The target is RNA polymerase sigma-70 factor from Bacteroidota.

Target sequence: MYLSSEDHFKSFYIECFPSVRTYIWAKCGNAQLAEDLAQEAFIRLWDNKNKVEACKAKSFVFKVSNNLFLDYIRHTKVVQSYSLSEIKHQNDLDPQFILDLKEFQKKIDLILESMPEKAREVFLLNRMDKLTYNQIADVLGMSVKTVEKRMQKALEIFSKLKVNP

Starting binder sequence: MSSSFFSGEDLITFIEQMAELREELIEELDNAPSGEYSERELKMLKQEIKFQADVVELMPDPESERLVAELYELLDRLQ

Predicted starting complex, target first:
Amino acid sequence: MYLSSEDHFKSFYIECFPSVRTYIWAKCGNAQLAEDLAQEAFIRLWDNKNKVEACKAKSFVFKVSNNLFLDYIRHTKVVQSYSLSEIKHQNDLDPQFILDLKEFQKKIDLILESMPEKAREVFLLNRMDKLTYNQIADVLGMSVKTVEKRMQKALEIFSKLKVNP
Amino acid sequence: MSSSFFSGEDLITFIEQMAELREELIEELDNAPSGEYSERELKMLKQEIKFQADVVELMPDPESERLVAELYELLDRLQ
């Protein structure tokens, strides 16, 4: 099966791990927790590599990571730890481009902060993680119609606030 | 400093994902020039095209004006 080989798993990990990490980060705002839970979800995928088909691996890691996050919240209080050391001292990019990226980031963050949490979740799963609406419905345990309504709300807010960030 | 939904690396990933989705959308519409879409599918396609234009307008990209024009031309083809 696809993920049974070390090469197939590694390729999937490289492609998908950042998406899972960002998904958890969007829920909690804690970079260390997002890293830890995403790693745990991939460890569980590896432990089940002979049972999970490659075409279902993405949904598996997103579903497992969501369940791990909910379990974490239920059993522990979230302790936020934020590190500024993630800013690199080396800079290979044009300084004006970096400033423009920071401005773009501020605009996007403002729009995302304005979204209802449920709409933002669907938006990020689809636009960052490239899950289809059917995959999102499976991950979140809801109907495709509900996913579509939440996405429609997110896109309406995005369009409205783009003009006045 | 306030938290962000993105680290610097996550922001670049988001930009790359948006460009990838945009390319897939353009390719799909170019390869199916007169596909029959339901009213629901057509509404979702139009909403997707408009969203991509909105993202490109926010991006620090010297080609943003040209890309937005391309996206509105695609939107017009679905009218």

Every structure and every effect on binding described here is predicted by computation, not measured.

## Variant 1

Problem: How does F14W+E24Q+F51Y, spanning the binder's first two helices, compare with the starting design?

Solution: It is a predicted loss. Trp14 reaches beyond target Met128 to Phe104 and Ile108, but Tyr51 loses the contact Phe51 made with target Arg127. Position 24 stays unengaged. The added hydroxyl may suit this largely hydrophobic site poorly, though no change is isolated.

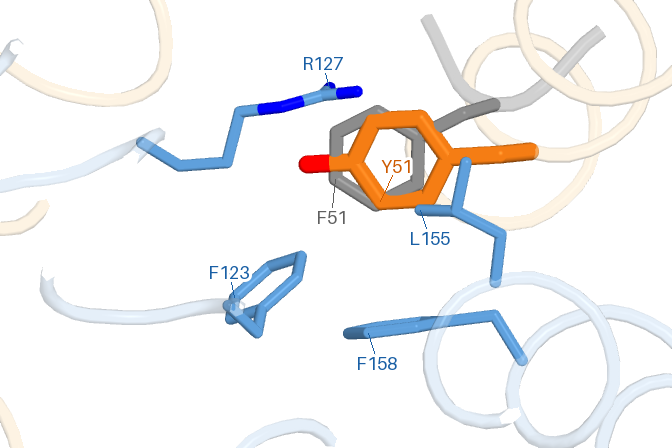
F51Y, with the old side chain gray, the new one orange, and target Phe123, Arg127, Leu155 and Phe158 blue. The close-ups each come from a single predicted structure, whose polar contacts are dashed; the description keeps to bonds found in a majority of the models.

## Variant 2

Problem: What does L21V, a shorter side chain in helix 1, do?

Solution: The prediction is essentially unchanged, and the starting design remains the current lead. Leu21 only grazes target Arg127 and valine makes no lasting contact, so there is probably little to lose.

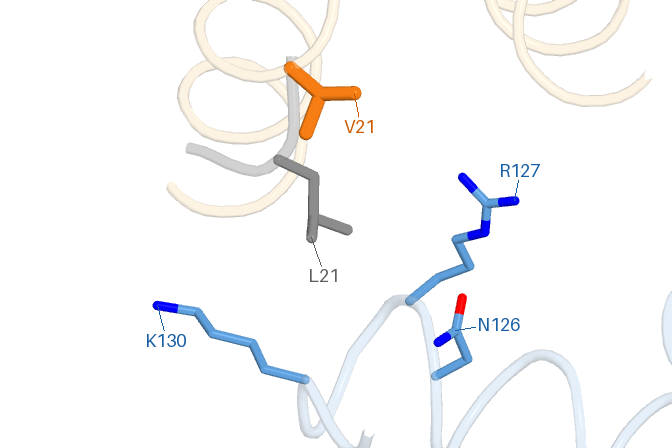
L21V beside target Asn126, Arg127 and Lys130.

## Variant 3

Problem: How does M18L+F51E fare?

Solution: The calculation strongly disfavors it. Met18 lay against target Arg127, and Phe51 against target Phe123, Arg127, Leu155 and Phe158. The variant cannot be placed reliably, so its contacts are unknown. The cost of burying a charge among hydrophobic residues is a plausible cause.

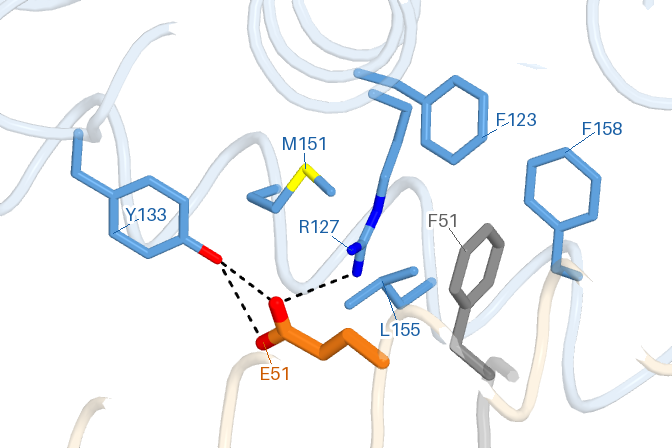
F51E with target Phe123, Arg127, Leu155 and Phe158.

## Variant 4

Problem: L11I swaps one isomer for another in helix 1. Does it matter?

Solution: It brings a predicted gain and becomes the current lead. Ile11 keeps target Phe104 and Gln105 while releasing Leu101. Binder Phe6 now rests on target Gln105, and binder Phe14 on target Ile108, so branching nearer the backbone may help the neighbors settle.

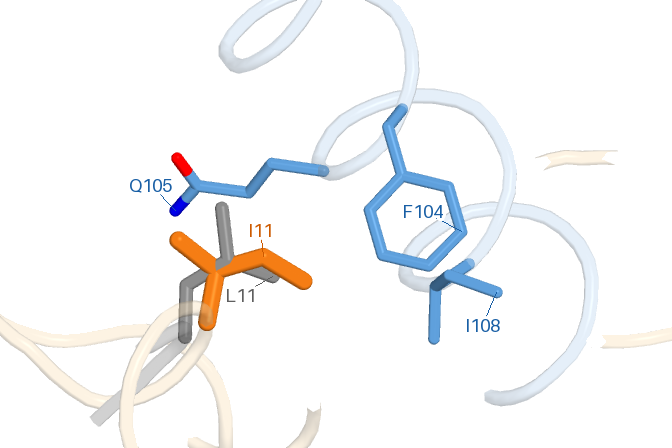
L11I beside target Phe104, Gln105 and Ile108.

## Variant 5

Problem: What follows when I11V+F51L shrinks two hydrophobic side chains?

Solution: A large predicted loss follows. Both positions keep their partners, but binder Phe14 loses target Ile108 and binder Met18 loses target Arg127. Smaller side chains may fill the same sites less completely; either change could be responsible.

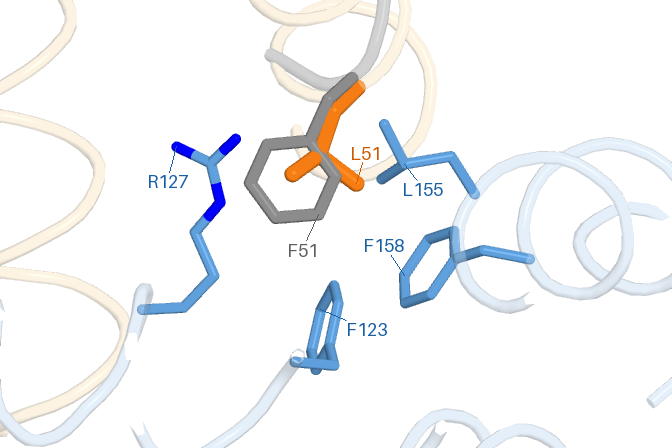
F51L among target Phe123, Arg127, Leu155 and Phe158.

## Variant 6

Problem: I12E+L58Y puts a charge in helix 1 and a ring in helix 2. What results?

Solution: The pair is heavily disfavored by the calculation. Glu12, like Ile12, only skims target Leu101. Tyr58 keeps target Phe104 and Lys162 but trades Phe158 for Leu161, hydrogen bonding to its backbone. That bond may not repay the disturbed packing or a charge beside a nonpolar surface.

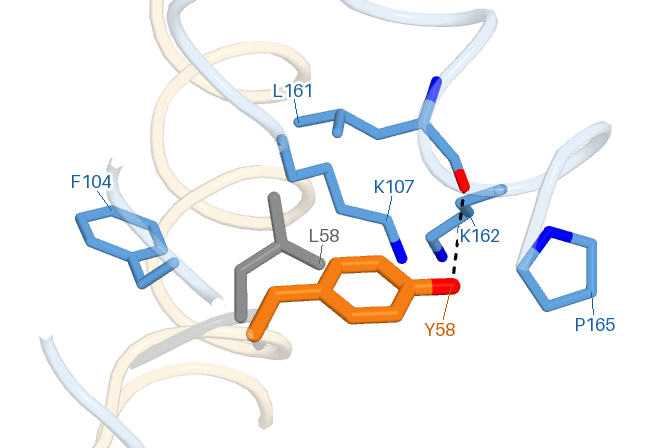
L58Y with target Phe104, Leu161 and Lys162.

## Variant 7

Problem: What is the effect of E63W, in a binder loop?

Solution: The result is a predicted loss. Glu63 had no stable partner, whereas Trp63 hydrogen bonds to target Ser19. However, the binder shifts, separating its Phe14 from target Phe104 and its Met18 from target Arg127. The new contact seems to come at the expense of established ones.

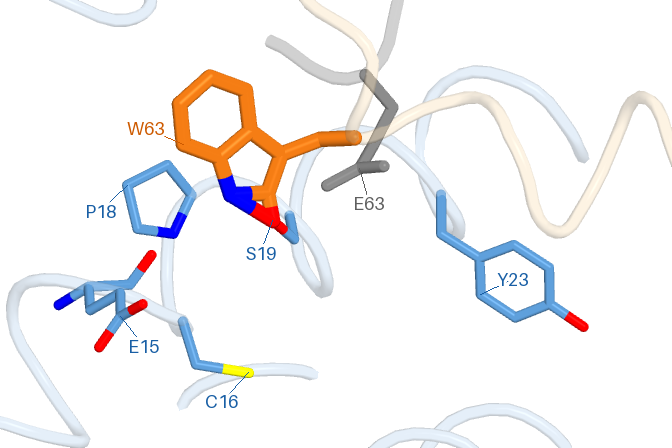
E63W near target Pro18, Ser19 and Tyr23.

## Variant 8

Problem: How does S4G+F5Y+L58I, in the opening loop and helix 2, compare?

Solution: It is disfavored by the calculation. Position 4 has no lasting contact either way. Phe5 lay against target Asp109, Leu112, Glu113 and Arg120, but Tyr5 merely brushes target Trp25. Ile58 exchanges target Phe158 and Lys162 for Lys107. Losing the loop's anchor is a possible cause.

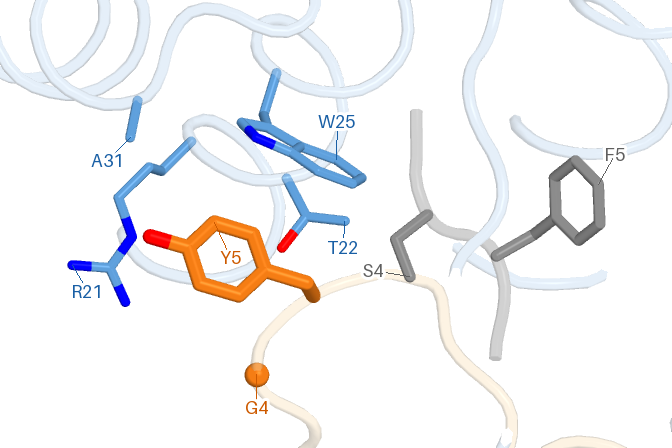
S4G+F5Y with target Arg21, Thr22 and Trp25.

## Variant 9

Problem: What does I11L+E16R do in helix 1?

Solution: It gives a predicted loss. Leu11 regains target Leu101, while the packing that binder Phe6 and Phe14 gained with isoleucine disappears. Neither Glu16 nor Arg16 engages the target steadily. This fits a preference for Ile11, although the charge reversal may contribute.

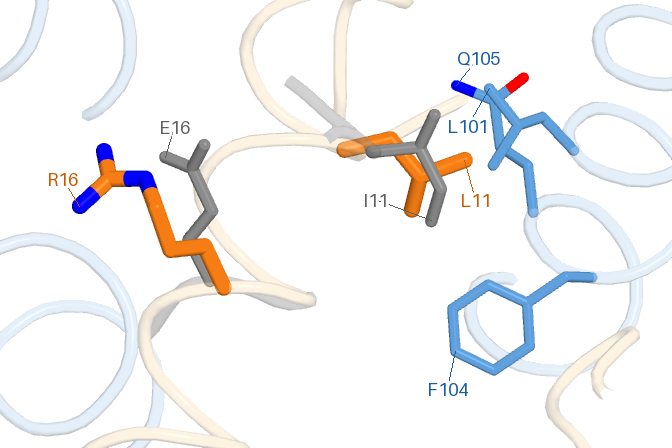
I11L+E16R with target Leu101, Phe104 and Gln105.

## Variant 10

Problem: How does M1Q+I12L+Q17N, at the binder's tip and in helix 1, fare?

Solution: The calculation favors it, making it the current lead. Leu12 settles against target Phe97 and Leu101, where Ile12 hardly reached. Asn17 still touches target Lys130, but now hydrogen bonds to the backbone of target Arg127 and Met128 instead. Position 1 stays free. Both the packing and the shorter amide's fit may help.

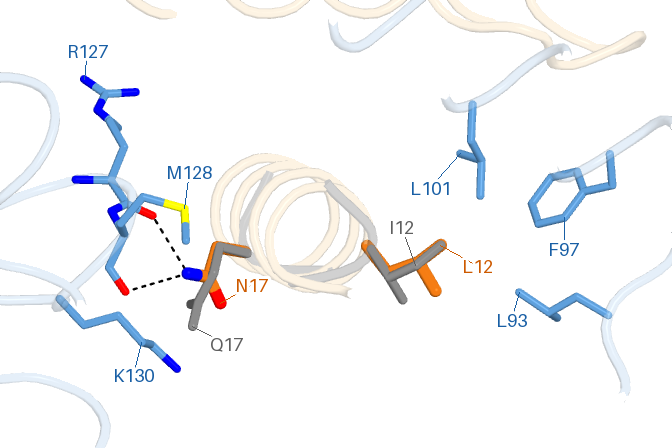
I12L+Q17N with target Phe97, Leu101, Arg127, Met128 and Lys130.

## Variant 11

Problem: What comes of S4G+S7T in the opening loop?

Solution: A predicted gain makes this the current lead. Gly4 gives up serine's hydrogen bonds to target Gln105 and Asp109, and position 7 leaves target Trp25 to graze Gln105. The binder shifts, and its Phe6 gains contact with target Leu124 and a backbone hydrogen bond to target Asp109. Glycine's flexibility might allow this, but the two changes are not separated.

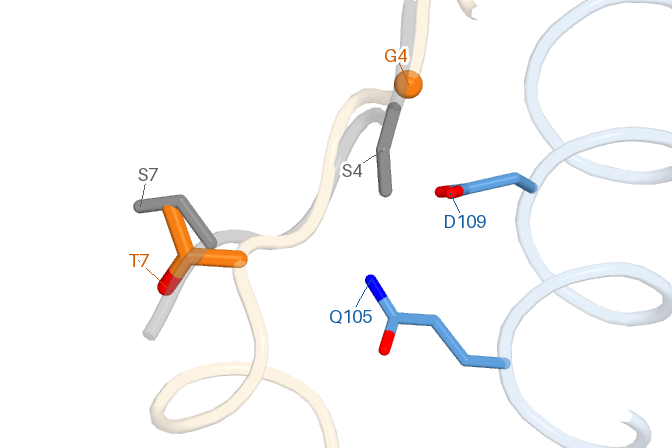
S4G+S7T beside target Gln105 and Asp109.

## Variant 12

Problem: L21F+Q47H+P60Y introduces three aromatic rings. What happens?

Solution: The predicted loss is large. Phe21 keeps leucine's contact with target Arg127, but His47 loses glutamine's hydrogen bond to the backbone of target Gln152. Tyr60 abandons proline's place on target Asp100 and Phe104, and the binder moves. The rings at 47 and 60 may simply not fit.

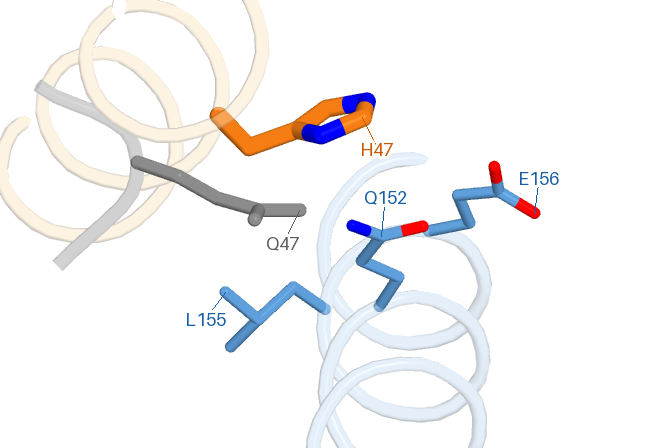
Q47H with target Gln152, Leu155 and Glu156.

## Variant 13

Problem: What about E57D+D61K, in helix 2 and the following loop?

Solution: The calculation disfavors it. Asp57 preserves the salt bridge to target Lys162, but Lys61 loses the one Asp61 made with target Lys27. The binder shifts and its Pro60 leaves target Phe104. Repulsion between Lys61 and target Lys27 may be involved.

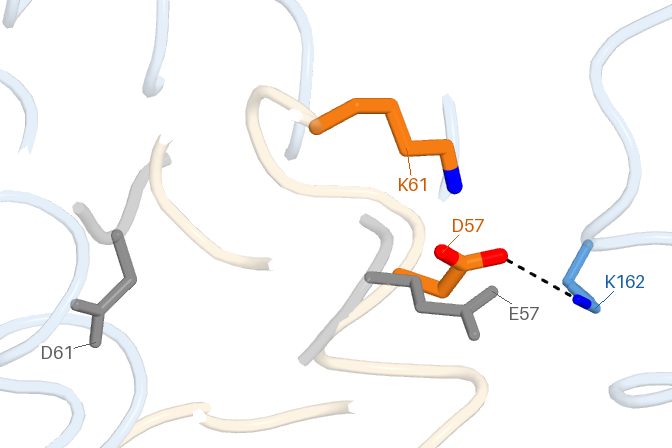
E57D+D61K with target Lys162.

## Variant 14

Problem: How does F5I+E57A, removing a ring and a charge, compare?

Solution: The prediction is about level, and the current lead stays. Ile5 holds target Leu112 and Glu113 but not Arg120 or Asp109, while Ala57 forfeits the salt bridge to target Lys162. Apparently another hydrophobic residue can serve at 5, and that bridge is dispensable.

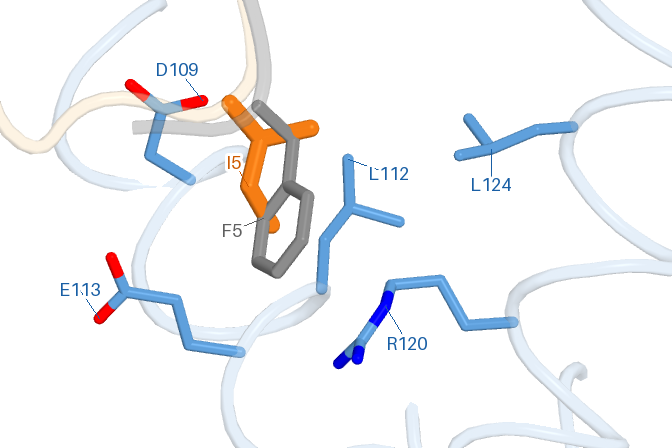
F5I near target Asp109, Leu112, Glu113 and Arg120.

## Variant 15

Problem: What does L58I do alone?

Solution: It is roughly neutral in the calculation and is not kept. Ile58 retains target Phe104 while losing Phe158 and Lys162. This tolerance suggests that variant 8 suffered from its loop changes, although the surrounding design now differs.

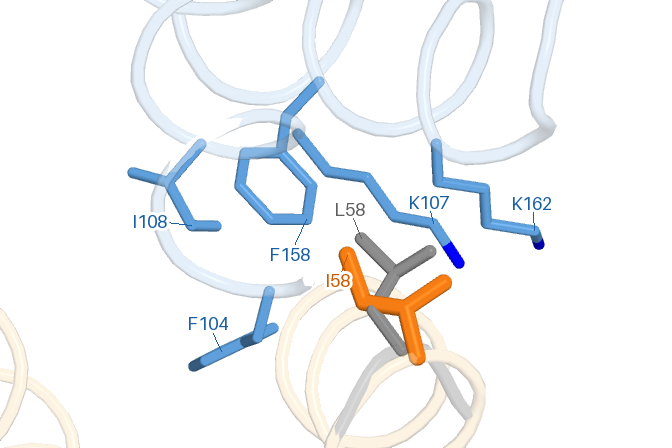
L58I with target Phe104, Phe158 and Lys162.

## Variant 16

Problem: How does L21F+E57Q fare?

Solution: No clear gain or loss is predicted, so the current lead stands. The binder shifts, but Phe21 still meets target Arg127, and Gln57 replaces the salt bridge to target Lys162 with a hydrogen bond. This points to Q47H or P60Y as the likelier trouble in variant 12.

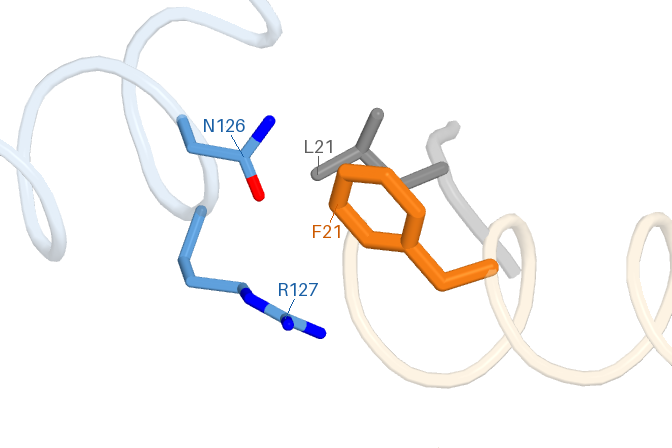
L21F beside target Asn126 and Arg127.

## What the target wants

The best design is variant 11, which carries M1Q+S4G+S7T+L11I+I12L+Q17N and shows a large predicted gain over the start.

Final sequence: QSSGFFTGEDILTFIENMAELREELIEELDNAPSGEYSERELKMLKQEIKFQADVVELMPDPESERLVAELYELLDRLQ

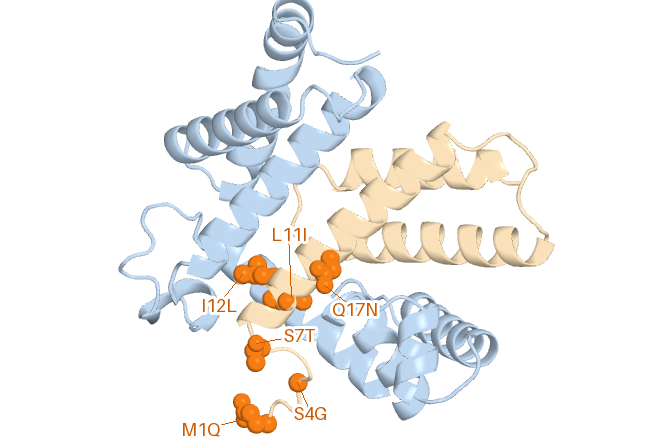
The final complex, with the target pale blue, the binder pale orange, and side chains that differ from the start as orange spheres.

The predictions favor a closely fitted hydrophobic face. Binder Ile11 and Phe14 cover target Phe104 and Ile108, binder Leu12 meets target Leu101, and binder Phe51 sits among target Phe123, Arg127, Leu155 and Phe158. Leucine or isoleucine serves at 58. In the opening loop, the favored arrangement has Gly4 with Thr7, and places Phe6 and a nonpolar residue at 5 against target Leu112.

Around this face, the favored design uses the amides of Asn17 and Gln47 to bond to the target's backbone, keeps a compact Pro60, and pairs Asp61 with target Lys27. Binder positions 21 and 57 are more forgiving.

The predictions disfavor tryptophan at 63, along with variants that replace Phe51, put tyrosine at 5, 58 or 60, or carry Glu12 or Lys61, though those changes appear only in combinations. Added contacts alone do not ensure a predicted gain, especially when existing packing gives way to make them.